# Side-chain replacements in a nanobody modelled against a bacterial EthD domain-containing protein

The target, a bacterial EthD domain-containing protein or one domain of it, has the sequence: MIKMVFCVKRKPSISETDFYNYWLDMHGPLVSSKVEDLGIKRYVQSHTKRADLGNTASSGRGMKQAAFDGLAEIWWDSFEHLETVLATEPGQIAGAILAEDEARFIDMEASTIFFTEEHEVVASD

The starting nanobody (VHH) has the sequence: QVQLVETGGGLVQPGGSLRLSCAASGFTISKLVMGWARQVPGKGLEWVSRILPDGDIYYQDSVKGRFTISRDNAKSTVYLQMNSLKPEDTAVYYCAKGPGWTTGDKELWGQGTQVTVSS

The two are predicted to dock like this:
């Protein structure tokens, strides 16, 4: 499986409370409604918590970049599957709907997207 | 060249009607979210209506039942039919296209058309 990682920064004009509520309660169900059209296998939102703990861990390592407000993670079976669904009209429509909704609450200039292959080094039991 | 051009604004009495048109060129409107926003004097920009590529339609609560968004994919045109107009509907109305997944599908706004509702 492959994964898209969306490192999300909140729009400055939106409060933290409104941002996390919209992301989970409005955007989340919208993504869920597009799972079939986009071939999504898994979708997870990770909301940033305990900024004090994150700041301590990052500062101790000499890191200078600010934390994101969360991650959106989306899995597909393969890059070939992803490219196939994005070439379909239903996939293109679903992608446009999600991208427009994201622009309502995400600071796109401060956010980033990349793709990964996961390598499980320690299994969860 | 990607472009949105609004027409159909003007001066109208309260209770009157206007139909705004947004001519799109340089992209396919049927695959993107299209919509209308307005700049009310002394206030910020606010969304009025959206039409999604799957056919779903959303309205701001203050215009529900009075405004109707539609599109004609063959003419590459989005419409806003505004009925029962009120003085608070006075604004510059902008057509907008939402972003997409492909290169060049950035959010885009037209230049706007003035709607003035005054007795």
């Amino acid at each position: 499986m492959i994964k898209m990682v969306f490192c999300v920064k909140r729009k400055p004009s939106i409060s933290e409370t409104d941002f996390y509520n919209y992301w989970l309660d409005m955007h989340g169900p919208l993504v869920s409604s597009k799972v079939e059209d986009l071939g999504i296998k898994r979708y997870v939102q990770s909301h940033t918590k305990r900024a004090d703990l994150g700041n301590t861990a990052s500062s101790g390592r000499g890191m200078k970049q600010a934390a994101f407000d969360g991650l959106a993670e989306i899995w597909w079976d393969s890059f070939e599957h992803l490219e196939t669904v994005l070439a379909t009209e239903p996939g293109q429509i679903a992608g446009a709907i999600l991208a427009e909704d994201e622009a309502r609450f995400i600071d796109m200039e401060a956010s980033t997207i990349f793709f990964t292959e996961e390598h499980e080094v320690v299994a969860s039991d | 060249q990607v472009q949105l051009v609004e027409t159909g604004g003007g001066l109208v009495q309260p209770g009157g009607s206007l139909r705004l048109s947004c001519a799109a060129s340089g992209f396919t409107i049927s695959k993107l979210v299209m919509g209308w926003a307005r700049q009310v004097p002394g206030k910020g920009l606010e969304w009025v209506s959206r039409i999604l590529p799957d056919g779903d339609i959303y309205y701001q609560d203050s215009v529900k039942g009075r405004f109707t968004i539609s599109r004609d994919n063959a003419k590459s045109t989005v419409y806003l039919q505004m009925n029962s107009l009120k003085p608070e509907d006075t604004a510059v109305y902008y057509c907008a296209k939402g972003p997409g997944w492909t290169t060049g599908d950035k959010e885009l706004w037209g230049q706007g058309t003035q709607v003035t509702v005054s007795s």

The target site is largely helical, comprising L38, L82, L86 and a stretch from E89 to R104 that mixes aliphatic and polar side chains. Strands contribute the nonpolar M4, I74, W76, I113 and F115. Numbering is sequential along each chain and follows no antibody scheme.

All structures and outcomes here are computed predictions, and none has been measured. Each step makes one replacement in the baseline, the best design so far, and only improvements are carried forward. The initial baseline is the starting nanobody, which the model cannot place reliably on the target.

## 1. R50H

Replacing arginine with histidine in the binder's CDR2, R50H, decreases predicted affinity. The side chain becomes shorter and mostly uncharged, but neither design has a dependable position on the target, so no contact can explain the difference. R50 stays.

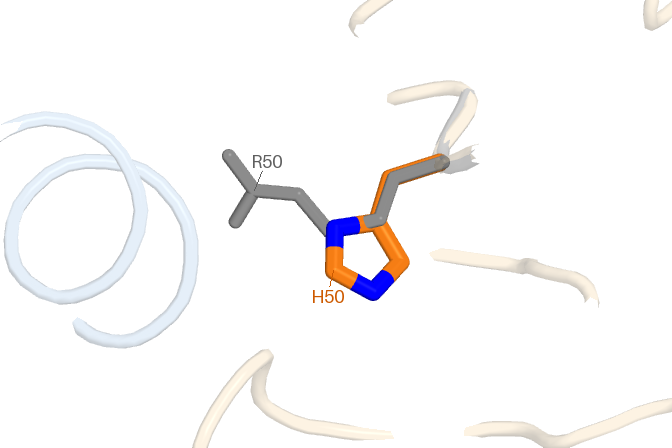
R50H, with the old binder laid onto the new pose; old side chains are gray, new ones orange and target residues blue, although none is near enough to appear here. Dashes in these pictures mark polar contacts in a single prediction; the text goes by what most predictions agree on, which may be fewer bonds.

## 2. W101V

With W101V in CDR3, the nanobody is less likely to bind, by the model. Valine offers much less surface for burial than tryptophan, which may matter, but the placement is uncertain both before and after. The baseline keeps W101.

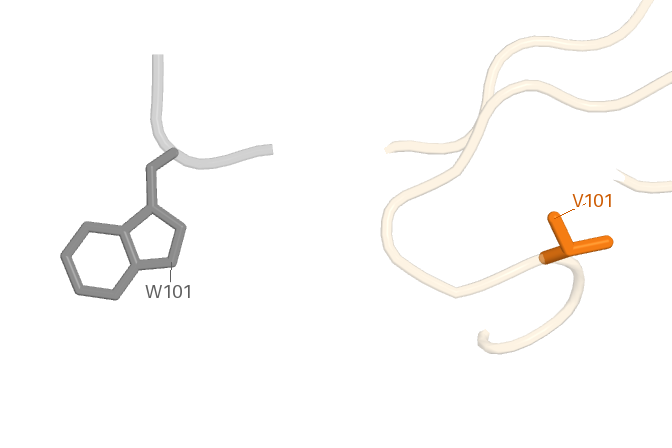
W101V, with the old binder laid onto the new pose and no target residue close enough to draw.

## 3. T102L

The CDR3 replacement T102L makes the modelled interaction much stronger. The nanobody now adopts a well-defined pose, with L102 resting against M4 and W76 on the target's strands. Leucine reaches farther than threonine and has no hydroxyl to desolvate, so it plausibly suits this hydrophobic surface better. This variant becomes the baseline.

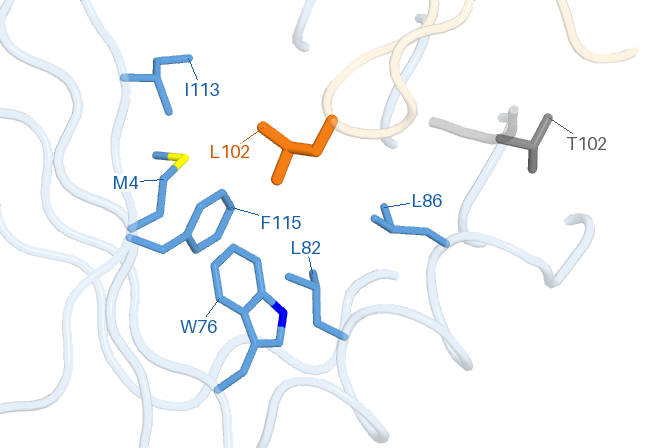
T102L among target M4, W76, L82, L86, I113 and F115, with the old binder laid onto the new pose.

## 4. K31L

Predicted affinity increases with K31L, in CDR1. The lysine lies against target E89 and Q92 and donates a hydrogen bond to Q92, whereas the leucine contacts E89 and I93. Although a nearby glutamate might seem to call for a positive charge, nonpolar contact with I93 appears to be worth more than the charge and hydrogen bond given up. K31L joins T102L in the baseline.

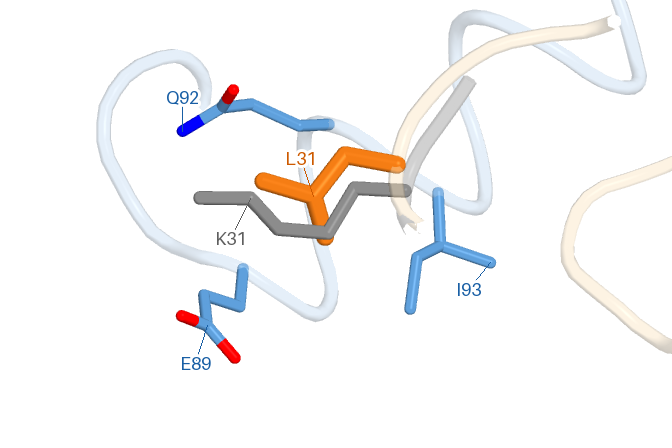
K31L beside target E89, Q92 and I93.

## 5. Y58F

Y58F, in CDR2, leaves predicted affinity essentially unchanged. Either ring lies against target R104, which suggests that the tyrosine hydroxyl adds little. Elsewhere, binder T103 loses its contact with target L86 at no evident net cost. Y58 is retained.

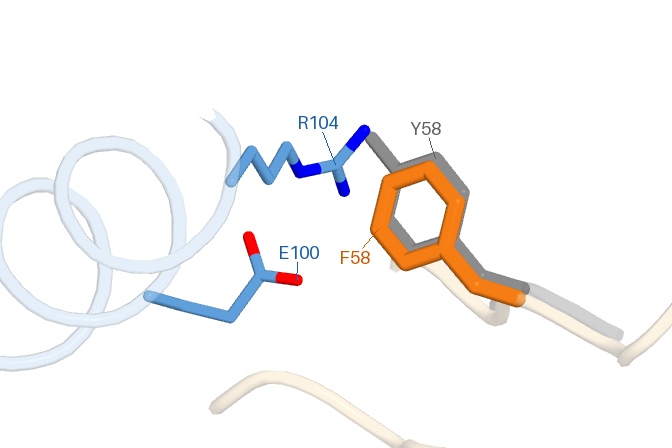
Y58F near target E100 and R104.

## 6. D54I

The model finds the nanobody far less likely to bind after D54I, in CDR2. The aspartate contacts target I97, so a hydrophobic substitute might seem a natural match, yet the variant has no reliable pose. Aspartate often stabilizes tight turns, and a β-branched isoleucine may distort the loop, although this is only an inference. The baseline keeps D54.

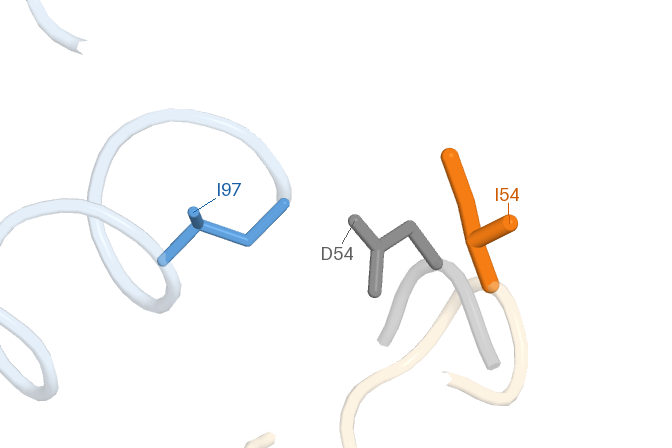
D54I next to target I97, with the variant laid onto the baseline's pose.

## 7. P53D

P53D, also in CDR2, sharply decreases predicted affinity. The proline sits against target I93 and A96, and without it the model no longer settles on a binding arrangement. Aspartate would bring a charge to a nonpolar helix face and also relax the backbone constraint of the proline ring, and either effect could contribute. The replacement is dropped.

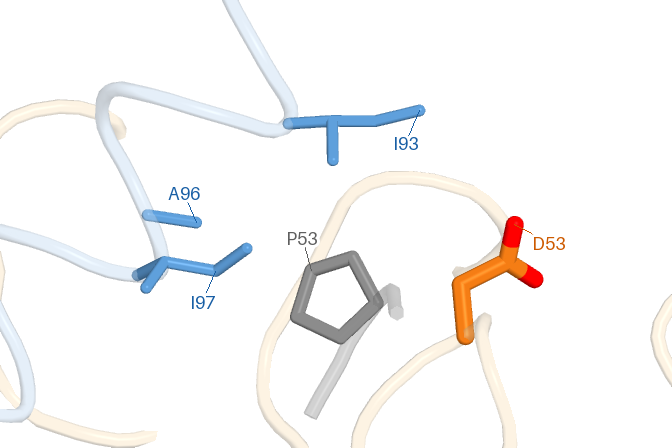
P53D near target I93, A96 and I97, with the variant laid onto the baseline's pose.

## 8. L102M

The modelled interaction gets weaker with L102M, in CDR3. Methionine keeps leucine's contacts with target M4 and W76 and adds L82, L86 and F115, while binder T103 loses touch with L86. Touching more residues is thus no guarantee of improvement, perhaps because the flexible methionine costs more to immobilize. L102 remains, preferred to both threonine and methionine.

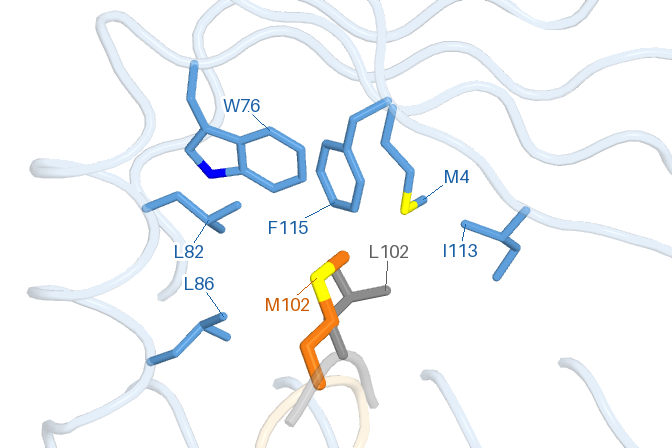
L102M among target M4, W76, L82, L86, I113 and F115.

## 9. D54Y

Introducing tyrosine into CDR2 with D54Y greatly weakens the modelled interaction. Where the aspartate meets target I97 in a defined complex, the variant cannot be positioned with confidence. Tyrosine is not β-branched, so branching alone cannot account for both results here. Added bulk or loss of the carboxylate is a likelier shared cause, and D54 stays.

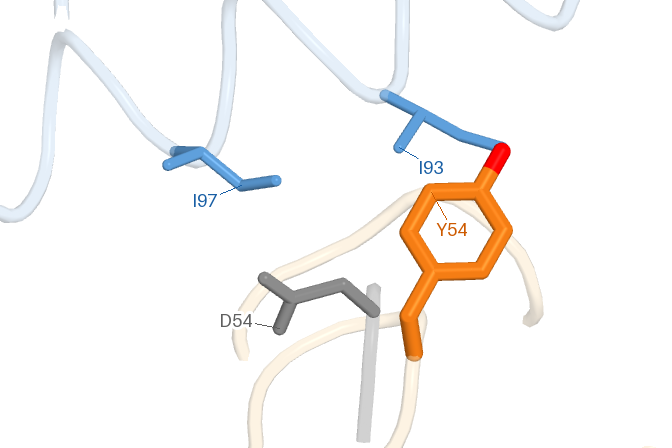
D54Y near target I93 and I97, with the variant laid onto the baseline's pose.

## 10. T103F

T103F, in CDR3, decreases predicted affinity. Threonine contacts only target L86, whereas phenylalanine extends across L82, E83 and L86, and binder W101 also gains contact with L86. These additions do not explain the decline, though a large ring beside the charged E83 may fit awkwardly. The baseline is unchanged.

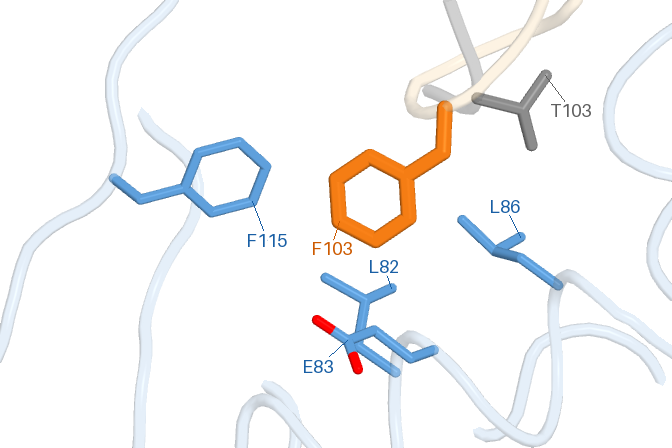
T103F with target L82, E83, L86 and F115.

## 11. T103A

A smaller residue at the same position, T103A, makes binding less likely according to the model. Alanine still touches target L86, and binder W101 gains that contact too, but binder V33 parts from target E100. Since both a larger and a smaller nonpolar residue fare worse, threonine's intermediate size or its hydroxyl may help to seat the loop. T103 is kept.

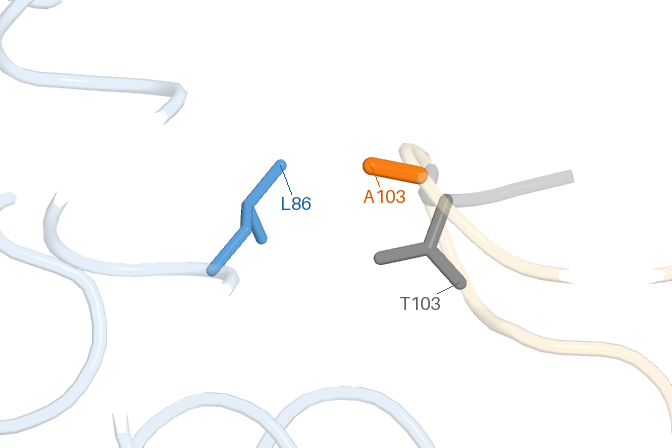
T103A beside target L86.

## 12. R50H

Made in the baseline that carries K31L and T102L, R50H leaves the modelled interaction about as strong as before. Arginine forms a salt bridge with target E100 but lies close to the like charge of target R104. Histidine instead hydrogen-bonds to E100, while binder T103 loses contact with target L86. Relief of repulsion may offset the lost salt bridge. R50 stays, and the contrast with step 1 shows that a replacement's effect can depend on its background.

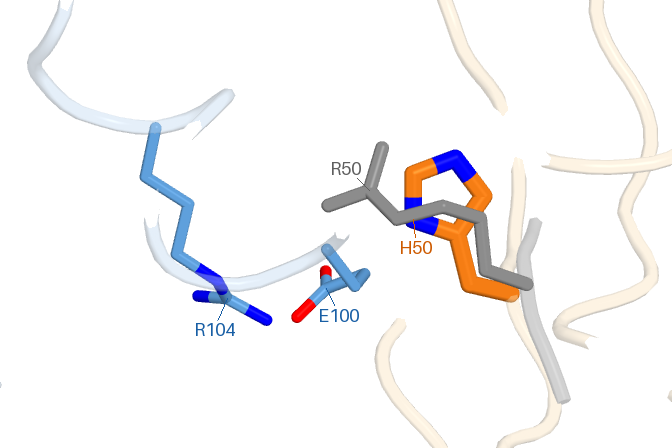
R50H with target E100 and R104.

## 13. G100M

Predicted affinity decreases steeply with G100M, in CDR3. The glycine only grazes target A99, whereas methionine lies against target Q92, and binder W101 gains contact with target L86. The contacts do not account for so large a loss. Glycine may permit a backbone conformation that presents the neighboring W101 and L102 well, and it remains in the baseline.

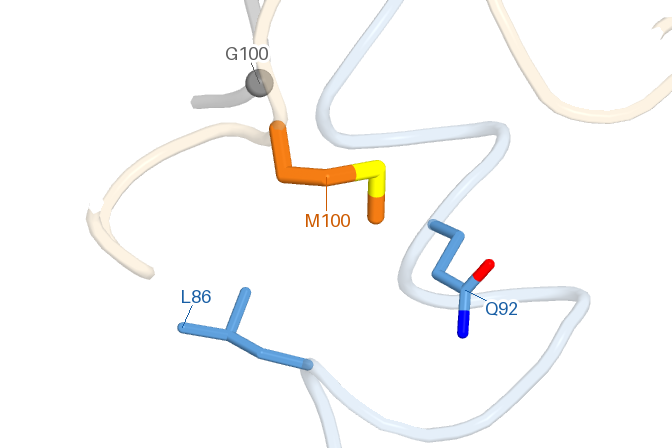
G100M near target L86 and Q92.

## 14. L32N

With L32N in CDR1, the nanobody is more likely to bind, by the model. Both side chains make only marginal contact with target A96, so the benefit is probably indirect. Binder W101 gains contact with target L86, but it also does so in the unfavorable steps 10, 11 and 13, so this is not a sufficient explanation. A polar residue may simply suit the loop better. L32N is carried forward.

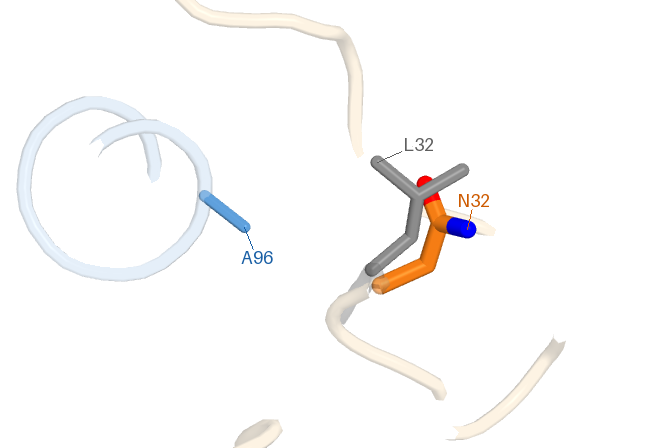
L32N beside target A96.

## 15. V33I

V33I, in CDR1, makes the modelled interaction much weaker. Isoleucine contacts target A96 and E100 just as valine does, but binder R50 loses its close packing against E100. The space against this helix appears so tight that one extra carbon disturbs a neighbor. The baseline retains V33.

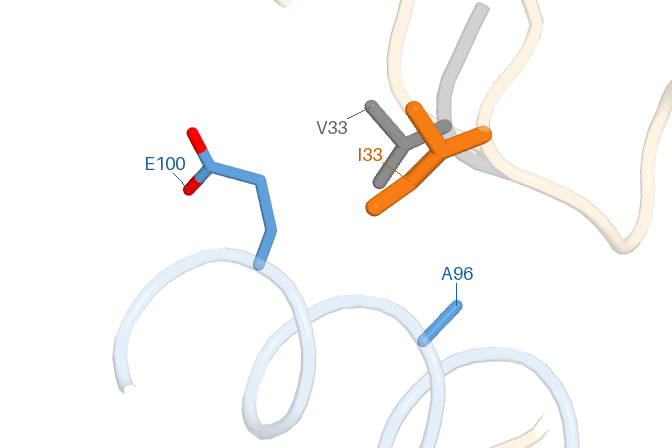
V33I against target A96 and E100.

## 16. L31S

Placing serine in CDR1 with L31S decreases predicted affinity. In this baseline the leucine lies against target E89, Q92 and I93, whereas serine merely brushes these residues and A96. Together with step 4, this suggests that the position needs both reach and nonpolar character. L31 stays.

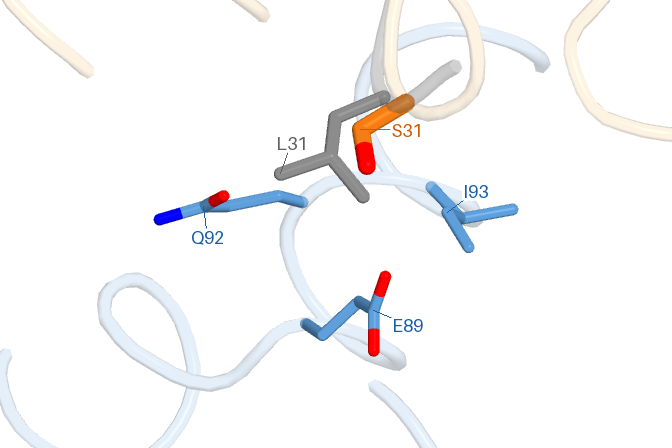
L31S beside target E89, Q92 and I93.

## The best design and what the predictions favor

The highest-ranked design is that of step 14, which carries K31L, L32N and T102L: QVQLVETGGGLVQPGGSLRLSCAASGFTISLNVMGWARQVPGKGLEWVSRILPDGDIYYQDSVKGRFTISRDNAKSTVYLQMNSLKPEDTAVYYCAKGPGWLTGDKELWGQGTQVTVSS

Its predicted affinity is far higher than that of the starting nanobody, and its interface is modelled with confidence.

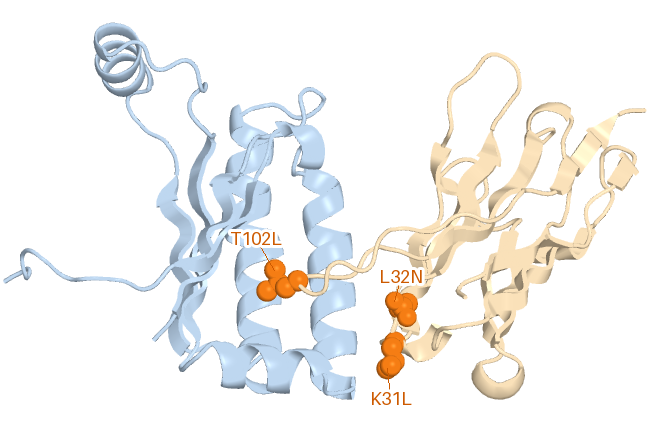
The final complex, with the target in pale blue, the binder in pale orange and the side chains that differ from the start as orange spheres.

The predictions favor a binder that anchors CDR3 in the target's hydrophobic surface. Binder W101 lies among target L38, I74, W76, L86, G95, L98 and A99 and hydrogen-bonds to E102. Beside it, leucine is the best residue tried at position 102, where it meets target M4 and W76. The model prefers this pair to be flanked by glycine at 100 and threonine at 103.

CDR1 and CDR2 cover the target's helical stretch from E89 to R104. Here the predictions favor binder L31 against I93, the compact V33 against A96 and E100, P53 against I93 and A96, and the small, polar D54 beside I97. Asparagine is preferred to leucine at the peripheral position 32. Binder R50 and L52 meet target E100, and binder Y58 meets R104. This end is more tolerant, accepting phenylalanine at 58 or, once the pose is established, histidine at 50.

The predictions chiefly disfavor added bulk at binder positions 33, 54 and 100, and aspartate in place of P53. They also disfavor shrinking L31, W101 or T103, and introducing longer or larger side chains at 102 and 103, even when these touch more of the target.